Biochemist: The target is an acetyltransferase (GNAT) domain-containing protein from Epibacterium ulvae, and the sequence may be only one domain of it.
Target sequence: MSGSIRGNETFRRAVLSDSGDISRVLIRSIKELCYLDHQGDAAKIADWCANKSPDHVLAWLESGADIWVCEDASTLLGVGGLRREEITLLYLQPTAVGRGVGKTLLSHLESEMLHSGVETAKLNATKTGLPFYLSQGWAQTGGETSCGQQSCLEMQKTLAR
Starting binder, 72 residues: MRIELPEGPDEEDEARLLRAFRRIPGLRFRAERRDGRVVIDAWSEEPEGGPEYERLKRRLEYMAEGAFRPLR

Co-folded model of the target and the binder:
């Protein structure tokens, strides 16, 4: 496993003091990893990031949003969100790509939903995320739909114990 | 200040948001439905137009936005 880092990641619910670090993960991930969706267009990037400031994230957490983080020591590697049967977001630090962090975070979110009684989970995938979700057993169930100013693809997965 | 929610909010999401508002010290508010939308009027002891009032207003607006829209 040359070039891989493992063994130190922890998975936990976000707390209010994470809001700045979460915002940075979201913004960096959008800017650096989501080229298939925005093609480097500054206006698209700015619009997608407009609601991802530290103050927005803080307010999400204060309003009871179910946000999880994956961290290594004091560094956040990934951020995932849940709402009932829906995964609401899944973003990785660019430096965490290719290290299994996305799979681990997704599996943890699926487990949380399963233990809450969810049988069929759903999400709206970006173009960037689609191949990852397919590889993790998610299936496209609809055509394109709106995700703010981006288009997304509806996906579902039947959860199993 | 007045916060208008997205059309047709889920009752569970509304209840969650209002519980969150209740935890904010010094905030008074009431919610009502008008033309199928939920409208929240809120009052603060902070001076209107001051920096703390504006921060609270943004905080409440962001809380409401996050409660009713899918995060991405």
All the structures and outcomes we discuss are computed by a structure prediction model, not measured, and real binding may differ.

Biochemist: The first design is D10E/R69V/R72M. In the loop before helix 1, D10 forms a salt bridge with target R84. In the C-terminal loop, R69 has no steady contact, while R72 hydrogen-bonds to K52, T88 and C147 and packs on C147. Is the D10E/R69V/R72M variant predicted to bind the target more strongly?

Structural biologist: Yes, it appears to bind more strongly in the model, so it becomes the parent sequence. E10 now packs on R84 without the salt bridge, V69's backbone bonds to R83, and M72 packs on N124 while its backbone keeps K52. Uncharged M72 may suit this surface better than arginine, but the three changes can't be separated.

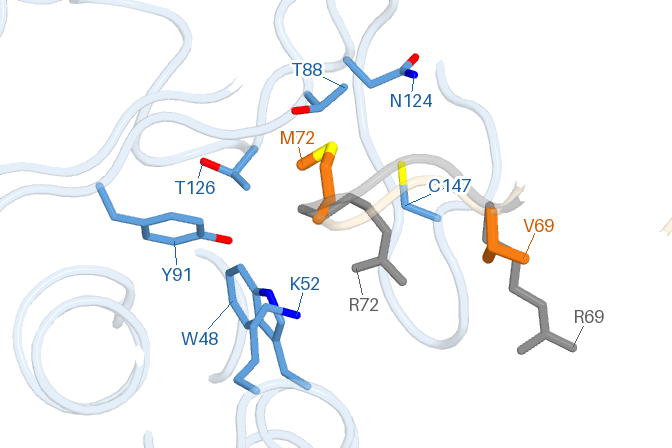
Close-up of R72M and R69V, with the old side chains gray, the new ones orange and target residues including K52, T88, N124 and C147 blue. Each close-up shows one of several predicted models, with close polar atoms joined by dashes; the text follows the consensus of the predictions, so the two can differ.

Biochemist: Now R23K/F68D/L71V. On helix 1, R23's side chain bonds to the backbone of target E62. F68, on helix 2, only grazes R83, and L71 packs on W60 and L89 while its backbone bonds to K52. Predict the outcome on complex formation.

Structural biologist: Complex formation is predicted to be strongly disfavoured, and the parent sequence stays. The model finds no placement it trusts, so there are no new contacts to read. V71 is smaller than leucine and may fill less of the space by W60 and L89, but any of the three could be at fault.

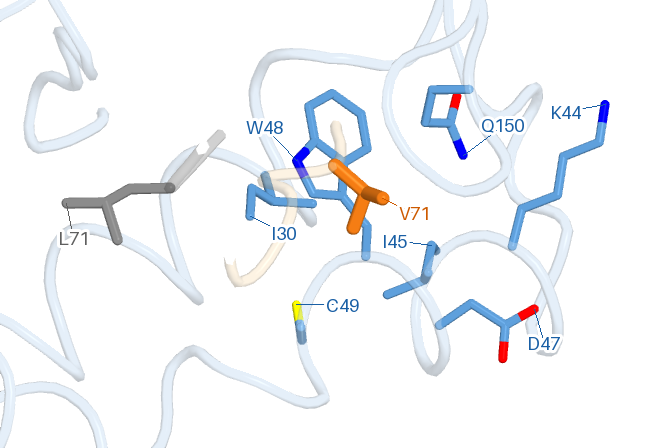
Close-up of L71V, the variant laid onto the earlier design's pose, with target residues including W48, I45 and Q150.

Biochemist: Take S44T/A67L. S44 is on a strand away from the target, and A67, on helix 2, makes slight contact with target S63 and R83. Give a verdict: tighter, looser, or same binding?

Structural biologist: Looser, by prediction, so the parent sequence is kept. Yet L67 gains a backbone hydrogen bond to R83, and M72 reaches T126. T44 still touches nothing on the target, so the contacts don't explain the loss.

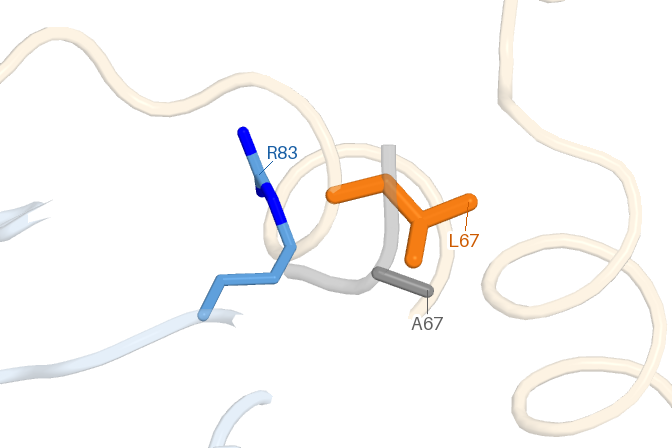
Close-up of A67L beside target R83.

Biochemist: The next design pairs A67L with A64V instead. A64 is also on helix 2 and has no steady target contact. Is A64V/A67L predicted to be the better binder here?

Structural biologist: Yes, predicted better, and it becomes the parent sequence. L67 packs on S63 and its backbone bonds to R83. Nearby, the backbones of M63 and G66 bond to S63 and R83, and E65 bonds to W60. V64 itself touches nothing. The larger L67 probably covers more of the target, but A67L did not help beside S44T, so the benefit depends on its partner.

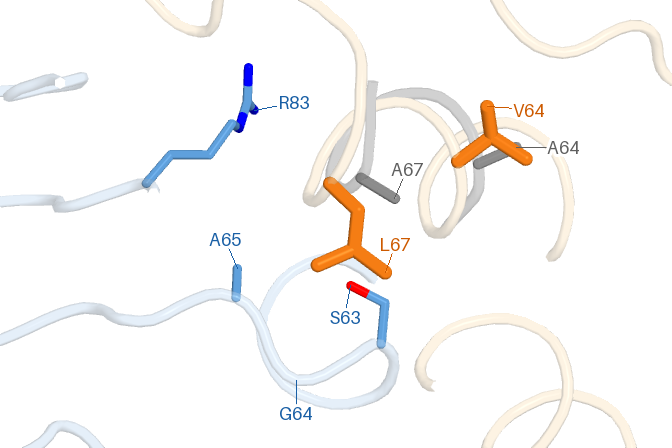
Close-up of A67L and A64V, with target residues S63, G64, A65 and R83.

Biochemist: Here is a single change at that position, L67P. L67 packs on target S63, with its backbone bonded to R83. Is the L67P variant predicted to bind the target more strongly?

Structural biologist: No, it appears to bind much more weakly, so L67 stays in the parent sequence. The modelled pose shifts: P67 packs on W60 and A65, M72 moves onto Y91, and E65 loses its hydrogen bonds to N51 and W60. Proline tends to disrupt helices, which is a likely reason, and here no other change shares the blame.

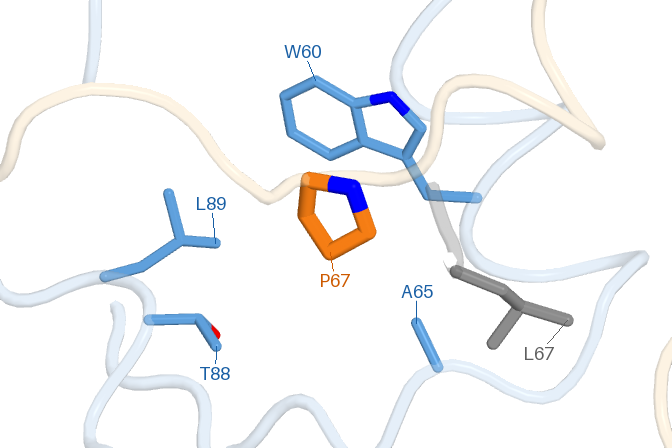
Close-up of L67P, the old binder laid onto the new pose, with target residues W60, A65, T88 and L89.

Biochemist: Consider E10D/Y62R/G66L. E10 packs on target R84. On helix 2, Y62 lies against D55, H56 and A59, and G66's backbone bonds to R83. Predict the outcome on complex formation.

Structural biologist: Complex formation is predicted to be strongly disfavoured, and the parent sequence is unchanged. No reliable pose emerges. Y62R gives up an aromatic ring and G66L adds bulk close to the target, so either could plausibly hurt, but they were not tested apart.

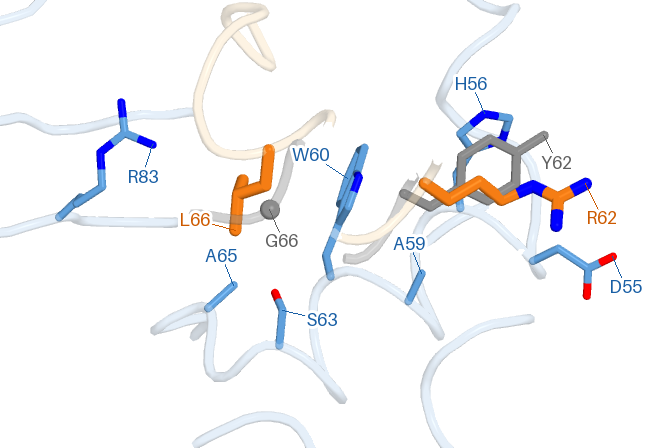
Close-up of Y62R and G66L, with target residues including D55, H56, A59 and R83.

Biochemist: E10D returns, now with A20H. A20 is on helix 1, packed on target S63. Tighter, looser, or same binding?

Structural biologist: Looser, and by a wide margin in the prediction, so the parent sequence holds. The model cannot place this design with confidence. The starting binder already carried D10, which points suspicion at A20H. Histidine is much larger than alanine and may crowd S63, though the pair leaves that unproven.

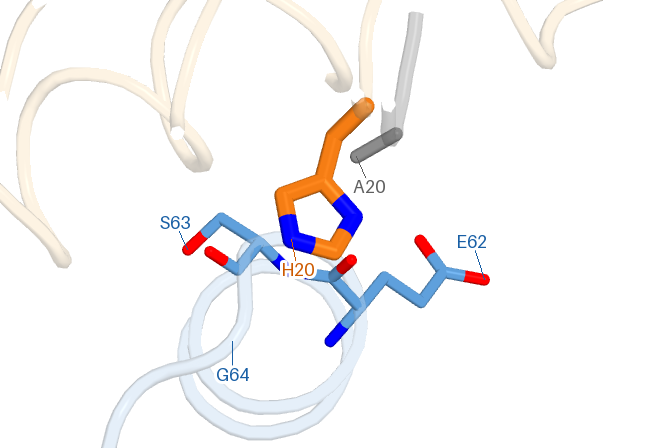
Close-up of A20H, with target residues E62, S63 and G64.

Biochemist: Next, R16L/R59E/F68H. R16, on helix 1, packs on target G64. R59, on helix 2, forms a salt bridge with E62, and F68 has only slight contact with R83. Is this variant predicted to be the better binder?

Structural biologist: No, predicted far worse, and the parent sequence remains. Its position on the target is left uncertain. R59E would set a negative charge where the parent sequence has a positive one facing E62, so repulsion is a reasonable suspicion, but the other two changes may contribute.

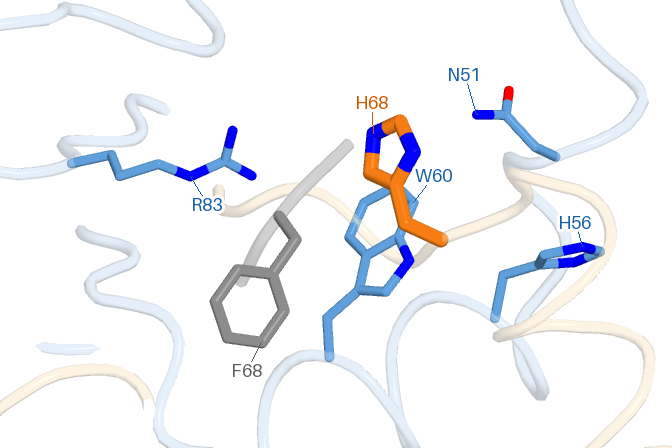
Close-up of F68H, the variant laid onto the earlier design's pose, with target residues N51, H56, W60 and R83.

Biochemist: Now A20K/L71M/M72Y. A20 packs on target S63, L71 on W60 and L89, and M72 on N124 and C147. Both loop residues also bond to K52 through their backbones. Is the variant predicted to bind more strongly?

Structural biologist: No, it appears to bind much more weakly, so nothing carries forward. Again the model gives no dependable pose. K20 is long and charged where alanine was small, and Y72 is bulkier than methionine. Either may fit badly, but the trial can't say which.

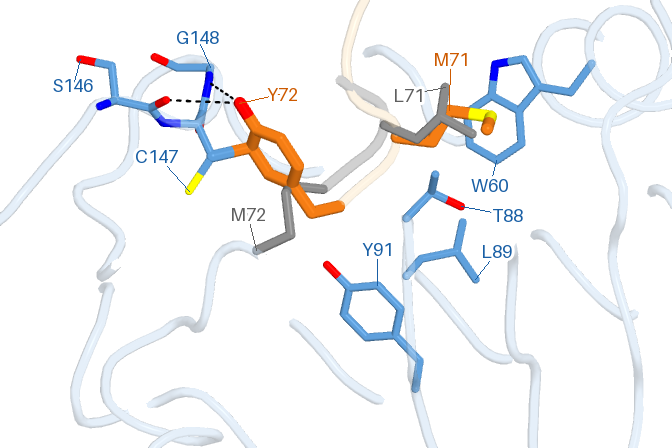
Close-up of M72Y and L71M, with target residues including W60, L89, Y91 and C147.

Biochemist: What about L17N/R23K? Both are on helix 1. L17 just brushes target S63, and R23's side chain bonds to E62's backbone. Predict the outcome on complex formation.

Structural biologist: Complex formation is predicted to be strongly disfavoured, and the parent sequence stands. The interface cannot be modelled with confidence. L17N swaps a hydrophobic side chain for a polar one, which might unsettle the binder itself, since L17 hardly meets the target. R23K keeps the positive charge, yet it may not replace arginine's hydrogen bond.

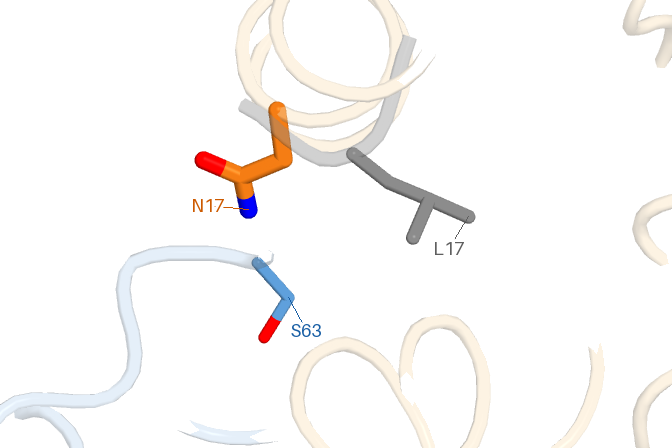
Close-up of L17N, the variant laid onto the earlier design's pose, beside target S63.

Biochemist: Then R16F/E65L. R16 packs on target G64. E65, on helix 2, hydrogen-bonds to N51 and W60 and packs on both, and its backbone bonds to R83. Tighter, looser, or same?

Structural biologist: Looser, by a large predicted margin, so both residues stay as they were. No trustworthy complex forms in the model. Leucine's side chain cannot make E65's hydrogen bonds to N51 and W60, which may be costly, but R16F came along too.

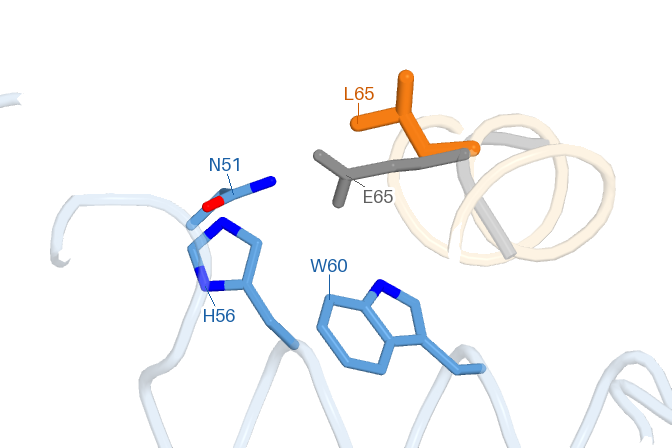
Close-up of E65L, the variant laid onto the earlier design's pose, with target residues N51, H56 and W60.

Biochemist: A20N/V69E/P70N is next. A20 packs on target S63, V69's backbone bonds to R83, and P70 touches N51 and R83 only lightly. Is it predicted to be the better binder?

Structural biologist: No, predicted comparable, and the parent sequence is retained. N20 packs on E62 and S63 and its side chain bonds to S63's backbone. E69 keeps the backbone bond to R83, and N70 packs on C147. Asparagine is smaller than histidine and uncharged, unlike lysine, which may be why position 20 accepts it.

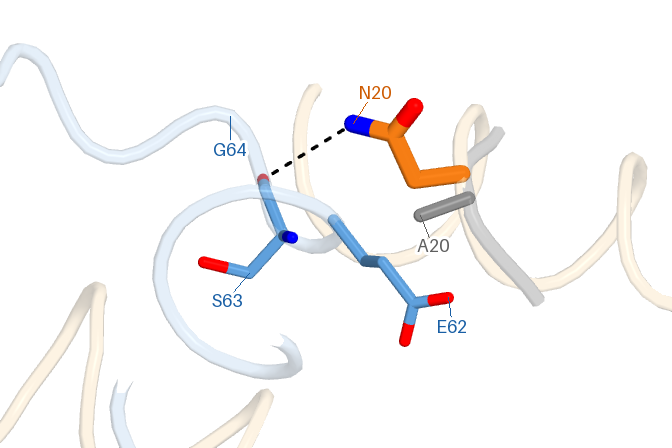
Close-up of A20N, with target residues E62, S63 and G64.

Biochemist: Try G66A/F68M/V69I. The backbones of G66 and V69 both bond to target R83, and F68 scarcely meets it. Is this variant predicted to bind more strongly?

Structural biologist: No, it appears to bind much more weakly, so the parent sequence is kept. A66 packs on W60 but loses the bond to R83, as does I69. M68 has no steady contact, and E65 loses its bond to N51. Even a small side chain at 66 may be unwelcome, though three changes share the result.

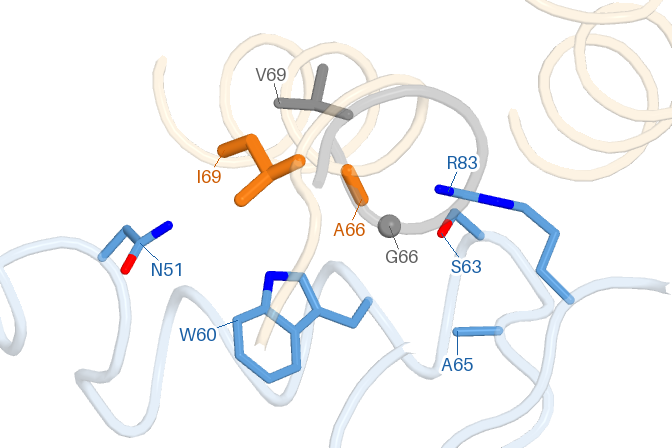
Close-up of G66A and V69I, with target residues N51, W60, S63, A65 and R83.

Biochemist: V69R stands alone and puts back the starting residue. V69's backbone bonds to target R83. Predict the outcome on complex formation.

Structural biologist: Complex formation is predicted to be favoured, and V69R joins the parent sequence. R69 keeps the same backbone bond, and L71 now also packs on T88. The contacts don't show what arginine's side chain adds. The result does suggest that R69V was not what helped in the first design.

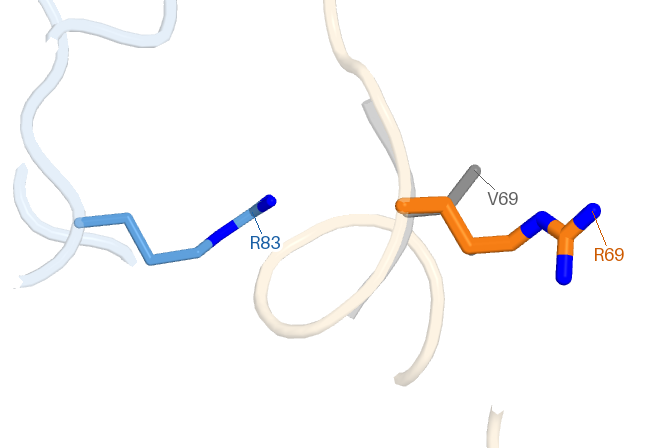
Close-up of V69R beside target R83.

Biochemist: Now E10R/R59Q/M72V. E10 packs on target R84, R59 has its salt bridge with E62, and M72 packs on N124, C147 and C152. Tighter, looser, or same?

Structural biologist: Looser, by a wide predicted margin, and the parent sequence stays. R10 sits near R83 and R84, where like charges should repel. Q59 keeps only a hydrogen bond to E62, and V72, a smaller residue, packs on C147 alone. All three look unhelpful, but their shares are unknown.

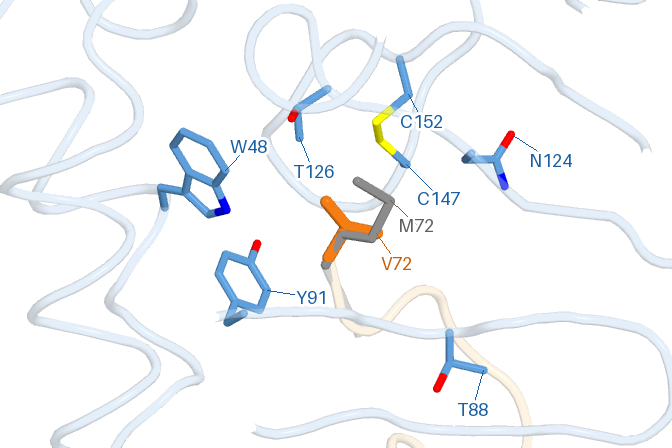
Close-up of M72V, with target residues including N124, T126, C147 and C152.

Biochemist: And Y62F/M72L? Y62 packs on target D55, H56 and A59, and M72 on N124, C147 and C152. Is it predicted to be the better binder?

Structural biologist: No, predicted comparable, so the parent sequence is unchanged. F62 packs on the same three residues, and L72 keeps its contacts and adds T126, while R16 loses a bond to G64's backbone. The aromatic ring at 62 seems to matter more than the hydroxyl.

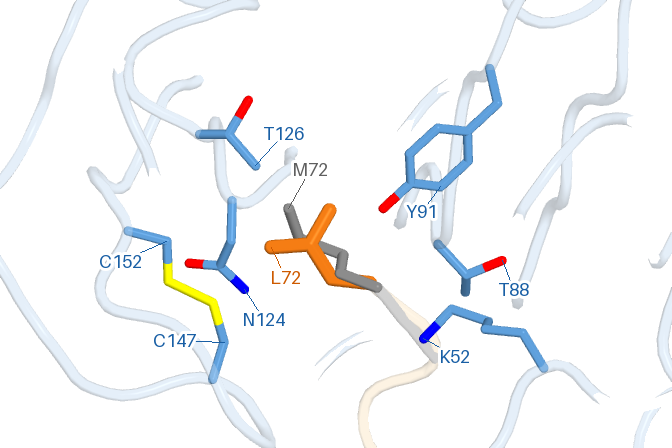
Close-up of M72L, with target residues including N124, T126, C147 and C152.

Biochemist: Which design is best overall?

Structural biologist: The parent sequence as it stood after V69R, which is predicted to be far better than the starting binder. It differs from the start by D10E/A64V/A67L/R72M.
Best design: MRIELPEGPEEEDEARLLRAFRRIPGLRFRAERRDGRVVIDAWSEEPEGGPEYERLKRRLEYMVEGLFRPLM

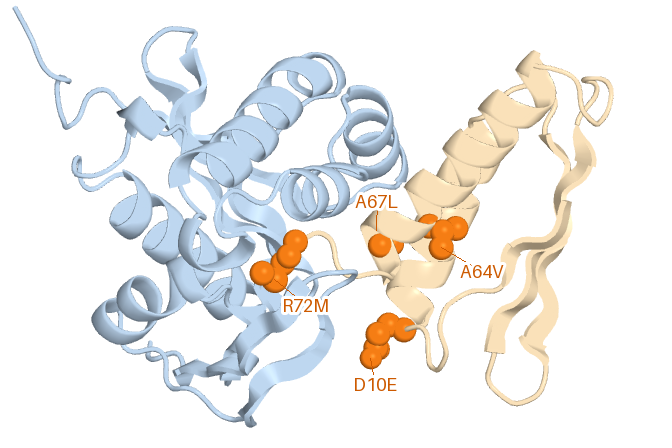
The whole final complex, target pale blue and binder pale orange, with the side chains that differ from the start as orange spheres.

Biochemist: So what does this target want from a binder?

Structural biologist: The predictions favor a helix 2 with an aromatic residue at 62 against D55, H56 and A59, E65 bonded to N51 and W60, glycine at 66, and leucine at 67. Proline at 67 is the clearest thing to avoid, because it was tested alone. R59 suits E62, and acidic residues at 10 and 13 suit R84.

In the C-terminal loop, they favor L71 against W60, T88 and L89, and methionine or leucine at 72. Arginine at 69 is preferred to valine, again from a single change. On helix 1, they favor R23 beside E62 and a small residue at 20, where alanine and asparagine both pass.

Doubt remains wherever changes came together: the cases against lysine at 23, side chains at 66, valine or tyrosine at 72, and histidine or lysine at 20 all rest on combined designs.